# Reading an antibody interface on a HicA family toxin

The antibody Fv studied here covers a patch of helices, strands and connecting loops on a bacterial HicA family toxin, part of a type II toxin-antitoxin system. The surface mixes acidic, basic, aromatic and small nonpolar side chains.

Target sequence: MPRVTADMIIRALKKAGFVKVDQSGSHQKWYNYETEKQTIVPYHRGEIIRPKTFRRILEGAGLSVEDFDRFRGKKK

Starting design: VH: QVQLVQSGAEVKKPGASVKVSCKASGYTFTDYSIHWVRQAPGQGLEWMGYISLILGLIKYNEKFKGKATMTSDTSASTAYMELSSLRSDDTAVYYCARFEYPVPSLLYWGQGTTVTVSS VL: DIVMTQSPSTLSASVGDRVTITCKASQSIKTYLAWYQQKPGKAPKLLISDKGSLISGVPSRFSGSGSGTEFTLTISSLQPDDFATYFCQQRYSASYTFGQGTKLEIK

Predicted structure:
């Protein structure tokens, strides 16, 4: 698994049509109004997201790792 | 300028099919979803479904499953909706609209395509 | 599906009147409601989005309010251009249900 920060995840979520709809402390709720998927992103600037947490965020968003790579602009 | 231009009016007999086109311009076609909405004569608006080009997903209102088929041609920046086994109660104006985010809404609409089904 | 019920179905009013149109949801949709104006032969035009936000270029005499299950569209001083049919739409669930419409007619 690549080293992934919350900002990289948020970029991919925005590309996939997610918007931030709530926040409690460091935890941001992201929601897609078309797919009705939601996911929680723990935001700490610069911190590396643990692999299990990364998988949980993508699963909640209905995104694959391939989707994540495409949406963060890796295919440049 | 975001613009959605739909195909012209159609007159069909019961049992036929029709394919309505929605050509997009003024934006990156694959960055947005296209929603389809119908309006029977003298009636309100009825949401039919969407095609999401960025996610590769299609969602139909259950009422229109088996009736409507949504497709796209990204090289032509065009969305399509095909209606099969037409009946007289399929007579309506059919609109395409672009789904907006981050504030979800239907801001940009096509001009509508009138489909008339008469025996 | 979330059912959206508008009232009244038809409203007769004169230029200069203050009018209100109500939209009720069968369950809470929080603030996720939009209002559209439609004139005969034309596509709907978005007027008001989430949380009563007025769309750019829409006259300030239009306002939206409400949350949960009951919402209102208000036109503070009716103009000739405002005679049209108005629809609410919920955007809380992916069924995107519209209200039945309210026709605003000249008295």
């Amino acid at each position: 698994m690549p080293r992934v920060t919350a900002d990289m995840i948020i970029r991919a979520l925005k590309k996939a049509g997610f918007v931030k709809v709530d926040q409690s402390g460091s935890h941001q709720k992201w929601y897609n109004y078309e797919t009705e998927k939601q996911t929680i992103v723990p935001y700490h600037r610069g911190e590396i997201i643990r692999p299990k947490t990364f998988r949980r965020i993508l699963e909640g968003a209905g995104l694959s790792v391939e989707d994540f790579d495409r949406f963060r602009g890796k295919k440049k | 300028q975001v613009q959605l231009v739909q195909s012209g009016a159609e007159v069909k007999k019961p049992g036929a099919s029709v394919k309505v086109s929605c050509k997009a311009s003024g934006y990156t076609f694959t960055d947005y979803s296209i929603h389809w909405v119908r309006q029977a004569p003298g009636q309100g608006l009825e949401w039919m479904g969407y095609i999401s080009l960025i996610l590769g997903l299609i969602k139909y209102n259950e009422k229109f499953k088996g009736k409507a088929t949504m497709t796209s041609d990204t090289s032509a920046s065009t969305a399509y909706m095909e209606l099969s086994s037409l009946r007289s109660d399929d007579t309506a104006v059919y609109y395409c609209a672009r789904f907006e985010y981050p504030v979800p809404s239907l801001l940009y609409w096509g001009q509508g395509t009138t489909v008339t089904v008469s025996s | 599906d979330i059912v959206m019920t508008q009232s009244p179905s038809t409203l007769s009013a004169s230029v200069g009147d203050r009018v209100t149109i109500t939209c009720k949801a069968s369950q809470s949709i929080k603030t996720y409601l939009a209002w559209y104006q439609q004139k005969p032969g034309k596509a709907p035009k978005l007027l008001i989005s989430d949380k009563g936000s007025l769309i750019s270029g829409v006259p300030s005499r239009f306002s939206g309010s409400g949350s949960g299950t009951e919402f209102t569209l208000t036109i503070s001083s009716l103009q000739p251009d405002d005679f049209a049919t108005y629809f609410c739409q919920q955007r809380y669930s992916a069924s995107y249900t519209f209200g039945q419409g309210t026709k605003l007619e000249i008295k």

Every structure and effect described here is computed, with each outcome judged from a predicted interface and none measured in an experiment. Numbering runs sequentially along each chain, without an antibody numbering scheme, and binder residues are marked heavy or light.

At the start, heavy S33, H35 and Y50 hydrogen-bond to target E34, while heavy F99 rests against it. The light chain meets target Y33 and E36 on either side, CDR-H2 reaches the helical target residues K15, R70 and F71, and CDR-H3 covers target V19 and Y33. Each trial is compared with the parent sequence, meaning the best design up to that point.

## Heavy-chain contacts with the target's loop and helices

Q: What happens with heavy H35→A / heavy I54→F, a smaller residue in CDR-H1 and a larger one in CDR-H2?

A: The pair is expected to hurt badly and is dropped. In the parent sequence, heavy H35 hydrogen-bonds to target E34, and heavy I54 lies against target K15 and F71 with a backbone hydrogen bond to target R70. The variant cannot be placed reliably. Either depriving the glutamate of a partner or crowding the helices could be responsible.

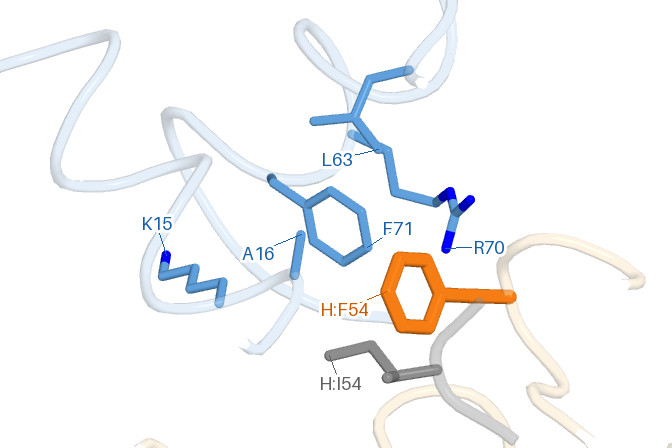
Heavy I54→F, with the old side chain gray, the new one orange, and target K15, A16, L63, R70 and F71 blue. Each close-up shows one of several predicted models, with close polar atoms joined by dashes; the text follows the consensus of the predictions, so the two can differ.

Q: How does heavy I54→V fare on its own?

A: It is expected to make little difference, so isoleucine stays. Valine keeps the contact with target F71 and the backbone bond to target R70, and touches target A16 in place of K15. The extra carbon of isoleucine appears dispensable.

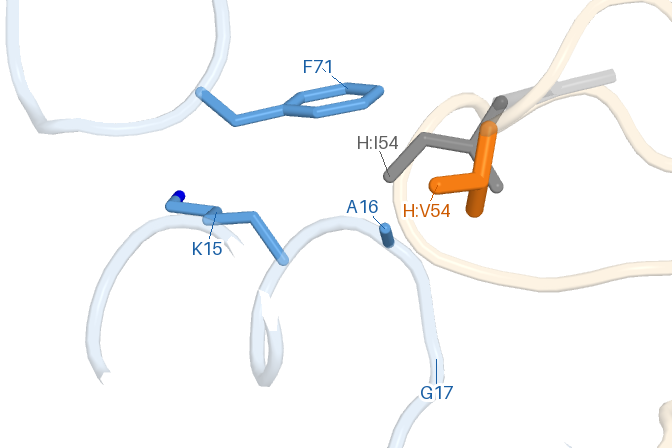
Heavy I54→V beside target K15, A16, G17 and F71.

Q: What about heavy L55→T, the next position in CDR-H2?

A: This replacement is expected to hurt severely, and leucine is retained. Heavy L55 sits against the ring of target F71, whereas the threonine variant has no dependable predicted arrangement. A shorter side chain bearing a hydroxyl is probably a poor cover for this nonpolar spot.

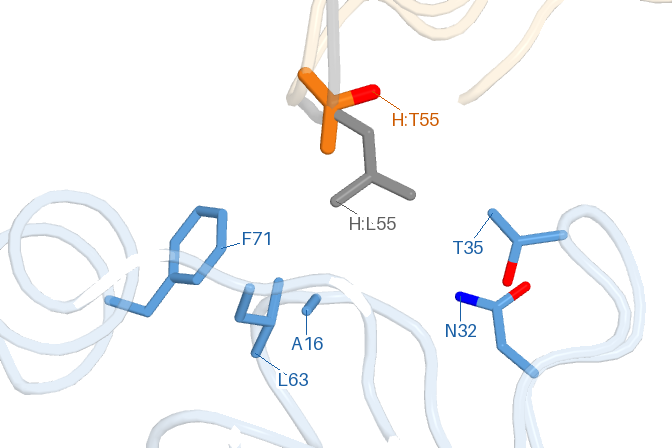
Heavy L55→T, laid onto the earlier design's pose, with target A16, N32, T35, L63 and F71.

Q: Suppose CDR-H2 and CDR-H3 change together, with heavy L55→E / heavy P102→L?

A: Together they are expected to hurt, and neither is kept. Heavy L55 and P102 originally make nonpolar contacts with target F71 and V19 respectively; the new contacts are uncertain. A charge beside phenylalanine may be costly, and losing proline may loosen CDR-H3, but the trial cannot separate the two.

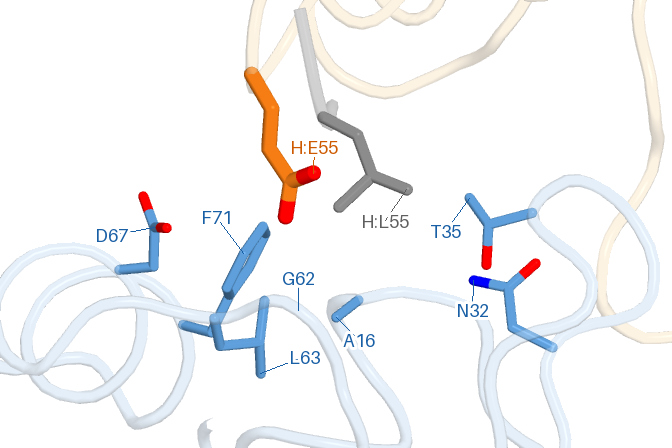
Heavy L55→E among target residues including A16, L63, D67 and F71.

Q: What follows from adding positive charge to the same two loops with heavy Y50→R / heavy P104→K?

A: The combination is expected to hurt, leaving the parent sequence in place. Heavy Y50 leans on target E34 and hydrogen-bonds to its backbone, while heavy P104 meets target Y33. No trustworthy geometry emerges for the variant. Although the target loop is acidic, flexible basic side chains may be poor substitutes for rings that fit against it.

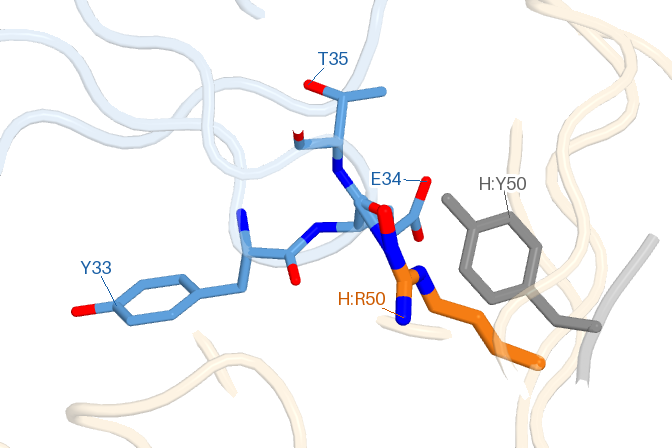
Heavy Y50→R near target Y33, E34 and T35.

## Along CDR-H2 and across to CDR-L3

Q: How does the design respond to heavy L57→H / light S93→D, in CDR-H2 and CDR-L3?

A: These replacements are expected to hurt and are set aside. Heavy L57 only grazes target T35, as light S93 does target E36, and the variant's position is unresolved. Aspartate might repel target E36, though the histidine could equally be the cause.

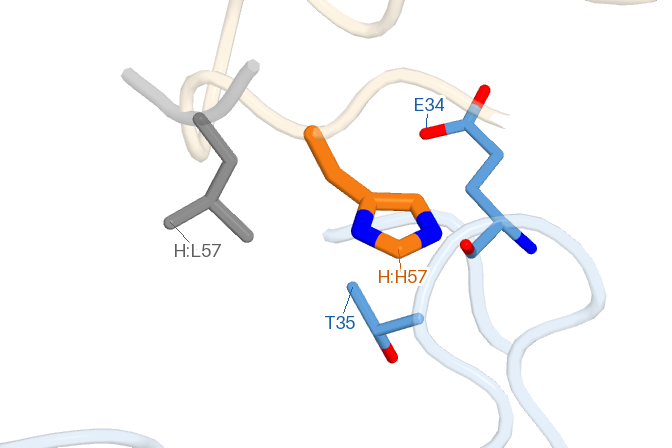
Heavy L57→H with target E34 and T35.

Q: And if only that heavy position changes, as heavy L57→T?

A: Threonine is also expected to hurt, so leucine remains. The variant yields no reliable complex, and leucine's faint contact with target T35 does not explain the loss.

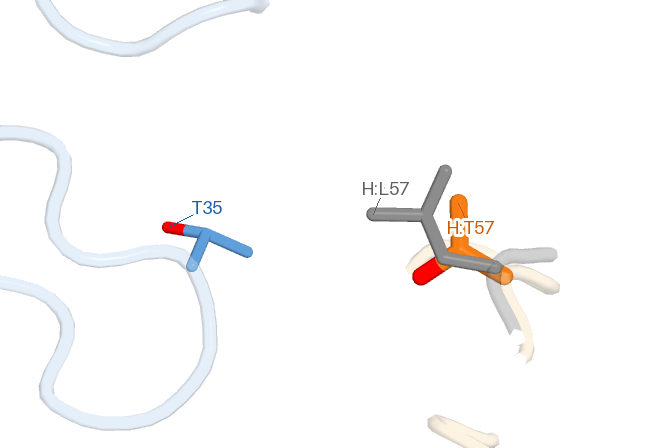
Heavy L57→T next to target T35.

Q: What does heavy I54→P do in CDR-H2?

A: Proline is expected to help, and it enters the parent sequence. It preserves the backbone hydrogen bond to target R70 and the packing against target F71, while giving up target K15. With no contact added, a plausible reason is that its ring restricts the backbone to a shape suited to the helix.

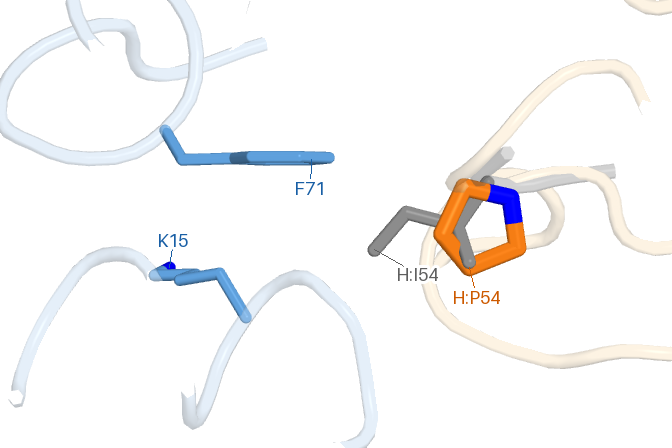
Heavy I54→P beside target K15 and F71.

Q: Where does heavy H35→P / light S93→M, in CDR-H1 and CDR-L3, leave the design?

A: It is expected to hurt greatly, and both replacements are discarded. Proline cannot supply histidine's hydrogen bond to target E34 and may distort the local backbone, while light S93 had merely brushed target E36. The variant cannot be confidently positioned. Both trials that replace heavy H35 fare very poorly, although neither isolates it.

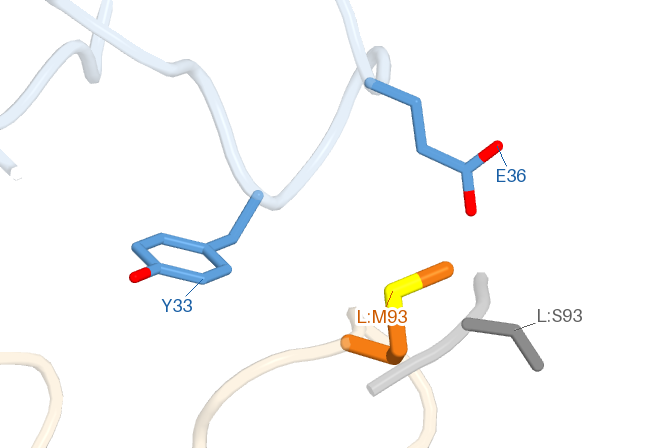
Light S93→M with target Y33 and E36.

Q: What comes of removing a hydroxyl from CDR-L3 with light Y96→F?

A: This small replacement is expected to help a great deal and is carried forward. Tyrosine hydrogen-bonds to the backbone of target Y33; phenylalanine loses that bond and settles against target E34. A buried hydroxyl must shed water and meet strict geometry, so its bond may have cost more than it returned.

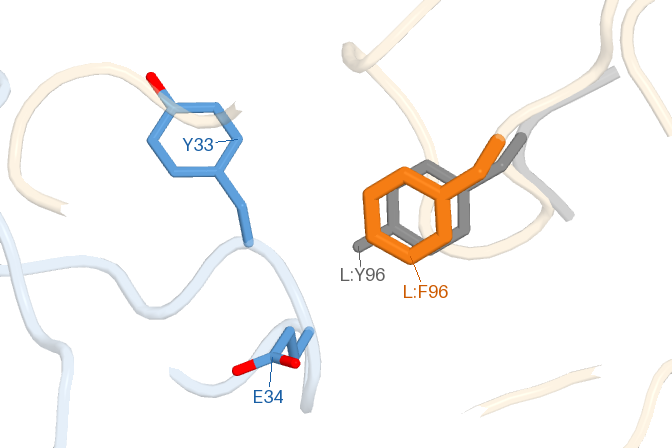
Light Y96→F near target Y33 and E34.

Q: What is the effect of heavy G56→R / light R91→Y, which adds an arginine to CDR-H2 and removes one from CDR-L3?

A: The pair is expected to help, and both join the parent sequence. Heavy G56 has no consistent contact, whereas arginine lies along target R70 despite their shared positive charge. Light position 91 skims target Y33 before and after. Added packing may outweigh the repulsion, or tyrosine may suit its surroundings better, so neither replacement earns the credit alone.

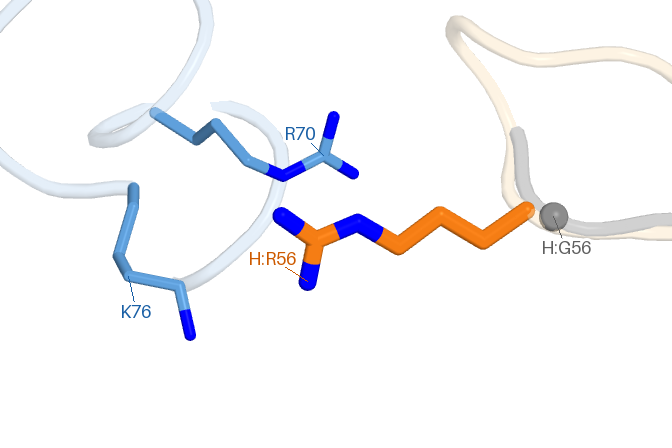
Heavy G56→R with target R70 and K76.

## CDR-H3 and the rim of the interface

Q: How does an aromatic ring fare in CDR-H3, with heavy P104→F?

A: It is expected to hurt substantially, so proline stays. Phenylalanine keeps the contact with target Y33 and also reaches target V19. However, heavy P102 loses target V19 and light F96 loses target E34, suggesting that the larger ring displaces its neighbours or that the loop needs proline to hold its shape.

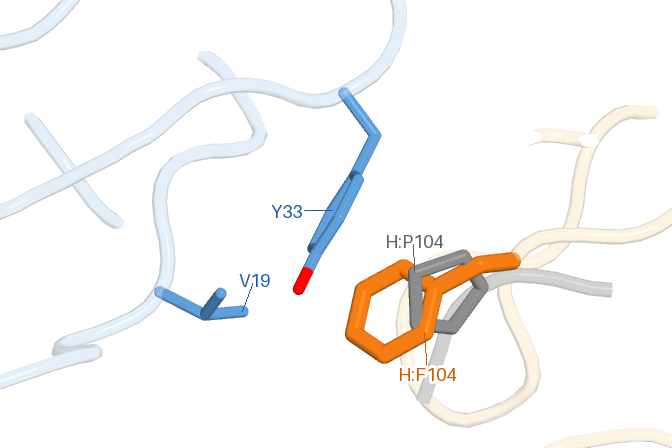
Heavy P104→F beside target V19 and Y33.

Q: What if CDR-H1 trades an acid for a nonpolar residue, as in heavy D31→L?

A: The expected effect is neutral, and the parent sequence is unchanged. Aspartate scarcely reaches target K15, while leucine rests against it, and heavy F99 gains contact with target Y33. Extra contacts evidently need not improve the prediction.

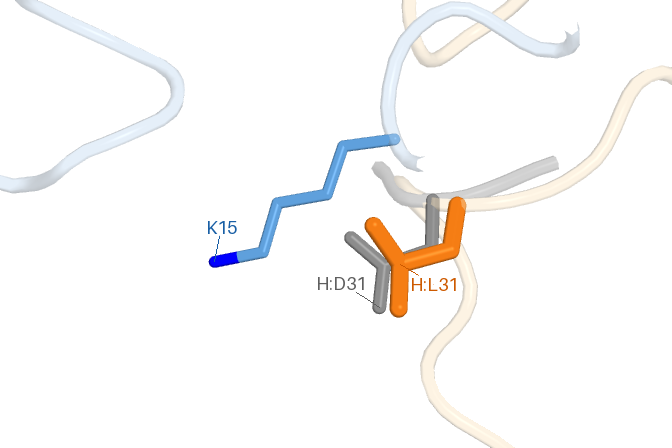
Heavy D31→L next to target K15.

Q: Does light S93→K, a positive charge in CDR-L3, change the picture?

A: It is expected neither to help nor to hurt, and serine is kept. Like serine, lysine only grazes target E36, forming no salt bridge. Heavy F99 gains packing with target Y33 and light Y32 with target Y31, but light A94 loses its packing with target E36. These shifts may cancel.

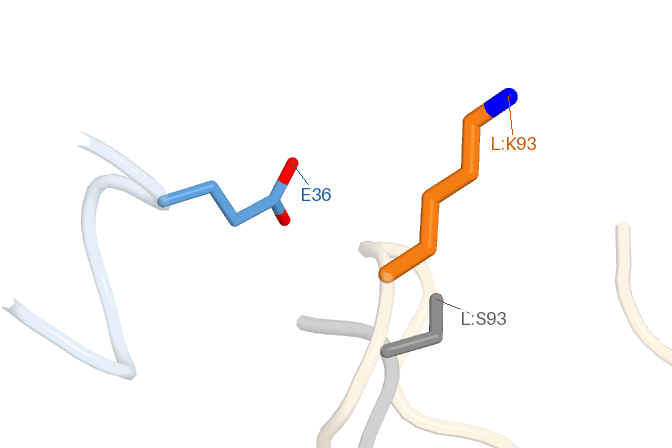
Light S93→K near target E36.

Q: What about heavy P54→I / light A94→S, restoring isoleucine in CDR-H2 and adding a hydroxyl in CDR-L3?

A: Taken together, they are expected to hurt and are not adopted. Isoleucine regains target K15, and serine keeps alanine's contacts with target E34 and E36 while adding a hydrogen bond to the latter. Light S93 also bonds to target E36, and heavy D31 forms a salt bridge with target K15.

Against these gains, heavy R56 approaches the like-charged target K76, and heavy P102 loses target V19. The earlier benefit of heavy P54 makes its removal a likely contributor, but the serine's own effect is unknown.

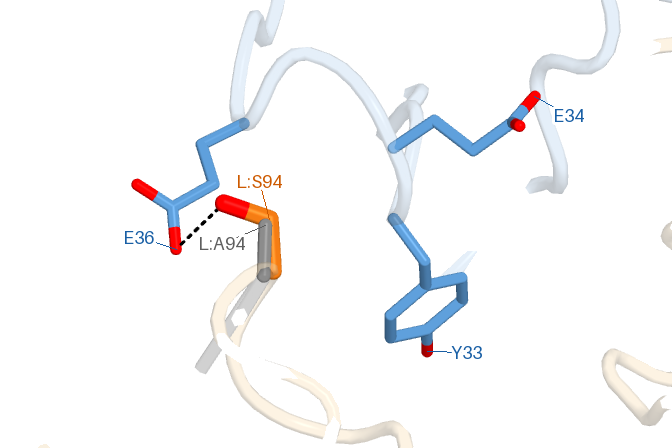
Light A94→S with target Y33, E34 and E36.

## The interface as a whole

The best design in the series carries heavy I54→P / heavy G56→R / light R91→Y / light Y96→F. Its interface is confidently modelled and predicted to be far better than that of the start.

Final design: VH: QVQLVQSGAEVKKPGASVKVSCKASGYTFTDYSIHWVRQAPGQGLEWMGYISLPLRLIKYNEKFKGKATMTSDTSASTAYMELSSLRSDDTAVYYCARFEYPVPSLLYWGQGTTVTVSS VL: DIVMTQSPSTLSASVGDRVTITCKASQSIKTYLAWYQQKPGKAPKLLISDKGSLISGVPSRFSGSGSGTEFTLTISSLQPDDFATYFCQQYYSASFTFGQGTKLEIK

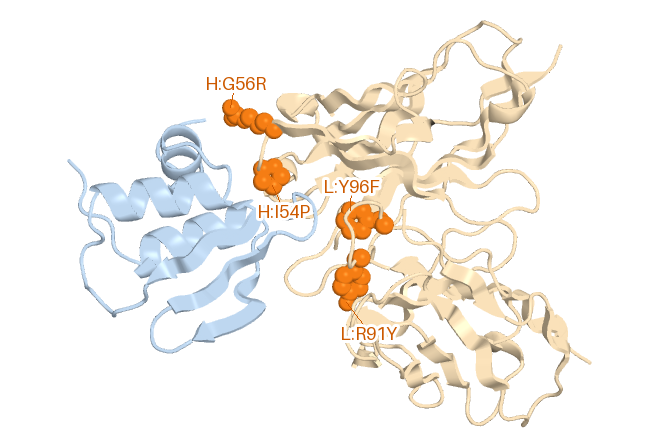
The whole final complex, with the target pale blue, the binder pale orange and side chains that differ from the start as orange spheres.

The predictions favor a binder that surrounds target E34 with both polar partners and rings. Heavy S33, H35, Y50 and Y101 supply hydrogen bonds, while heavy F99 and light F96 supply packing, with phenylalanine strongly preferred to tyrosine at light 96. Nearby, heavy P104 and light Y32 cover target Y33, heavy P102 covers target V19, and light A94 holds target E36 through a backbone bond.

Toward the helices, they favor proline at heavy 54 against target F71, and leucine at heavy 55 and 57, the former now resting on target A16. Heavy R56 and light Y91 are supported only as a pair.

They argue against threonine at heavy 55 or 57, a bulky phenylalanine at heavy 104 and, less directly, replacing heavy H35. On this surface, a close nonpolar fit and well-held loops are expected to matter more than extra hydrogen bonds or complementary charges at the rim.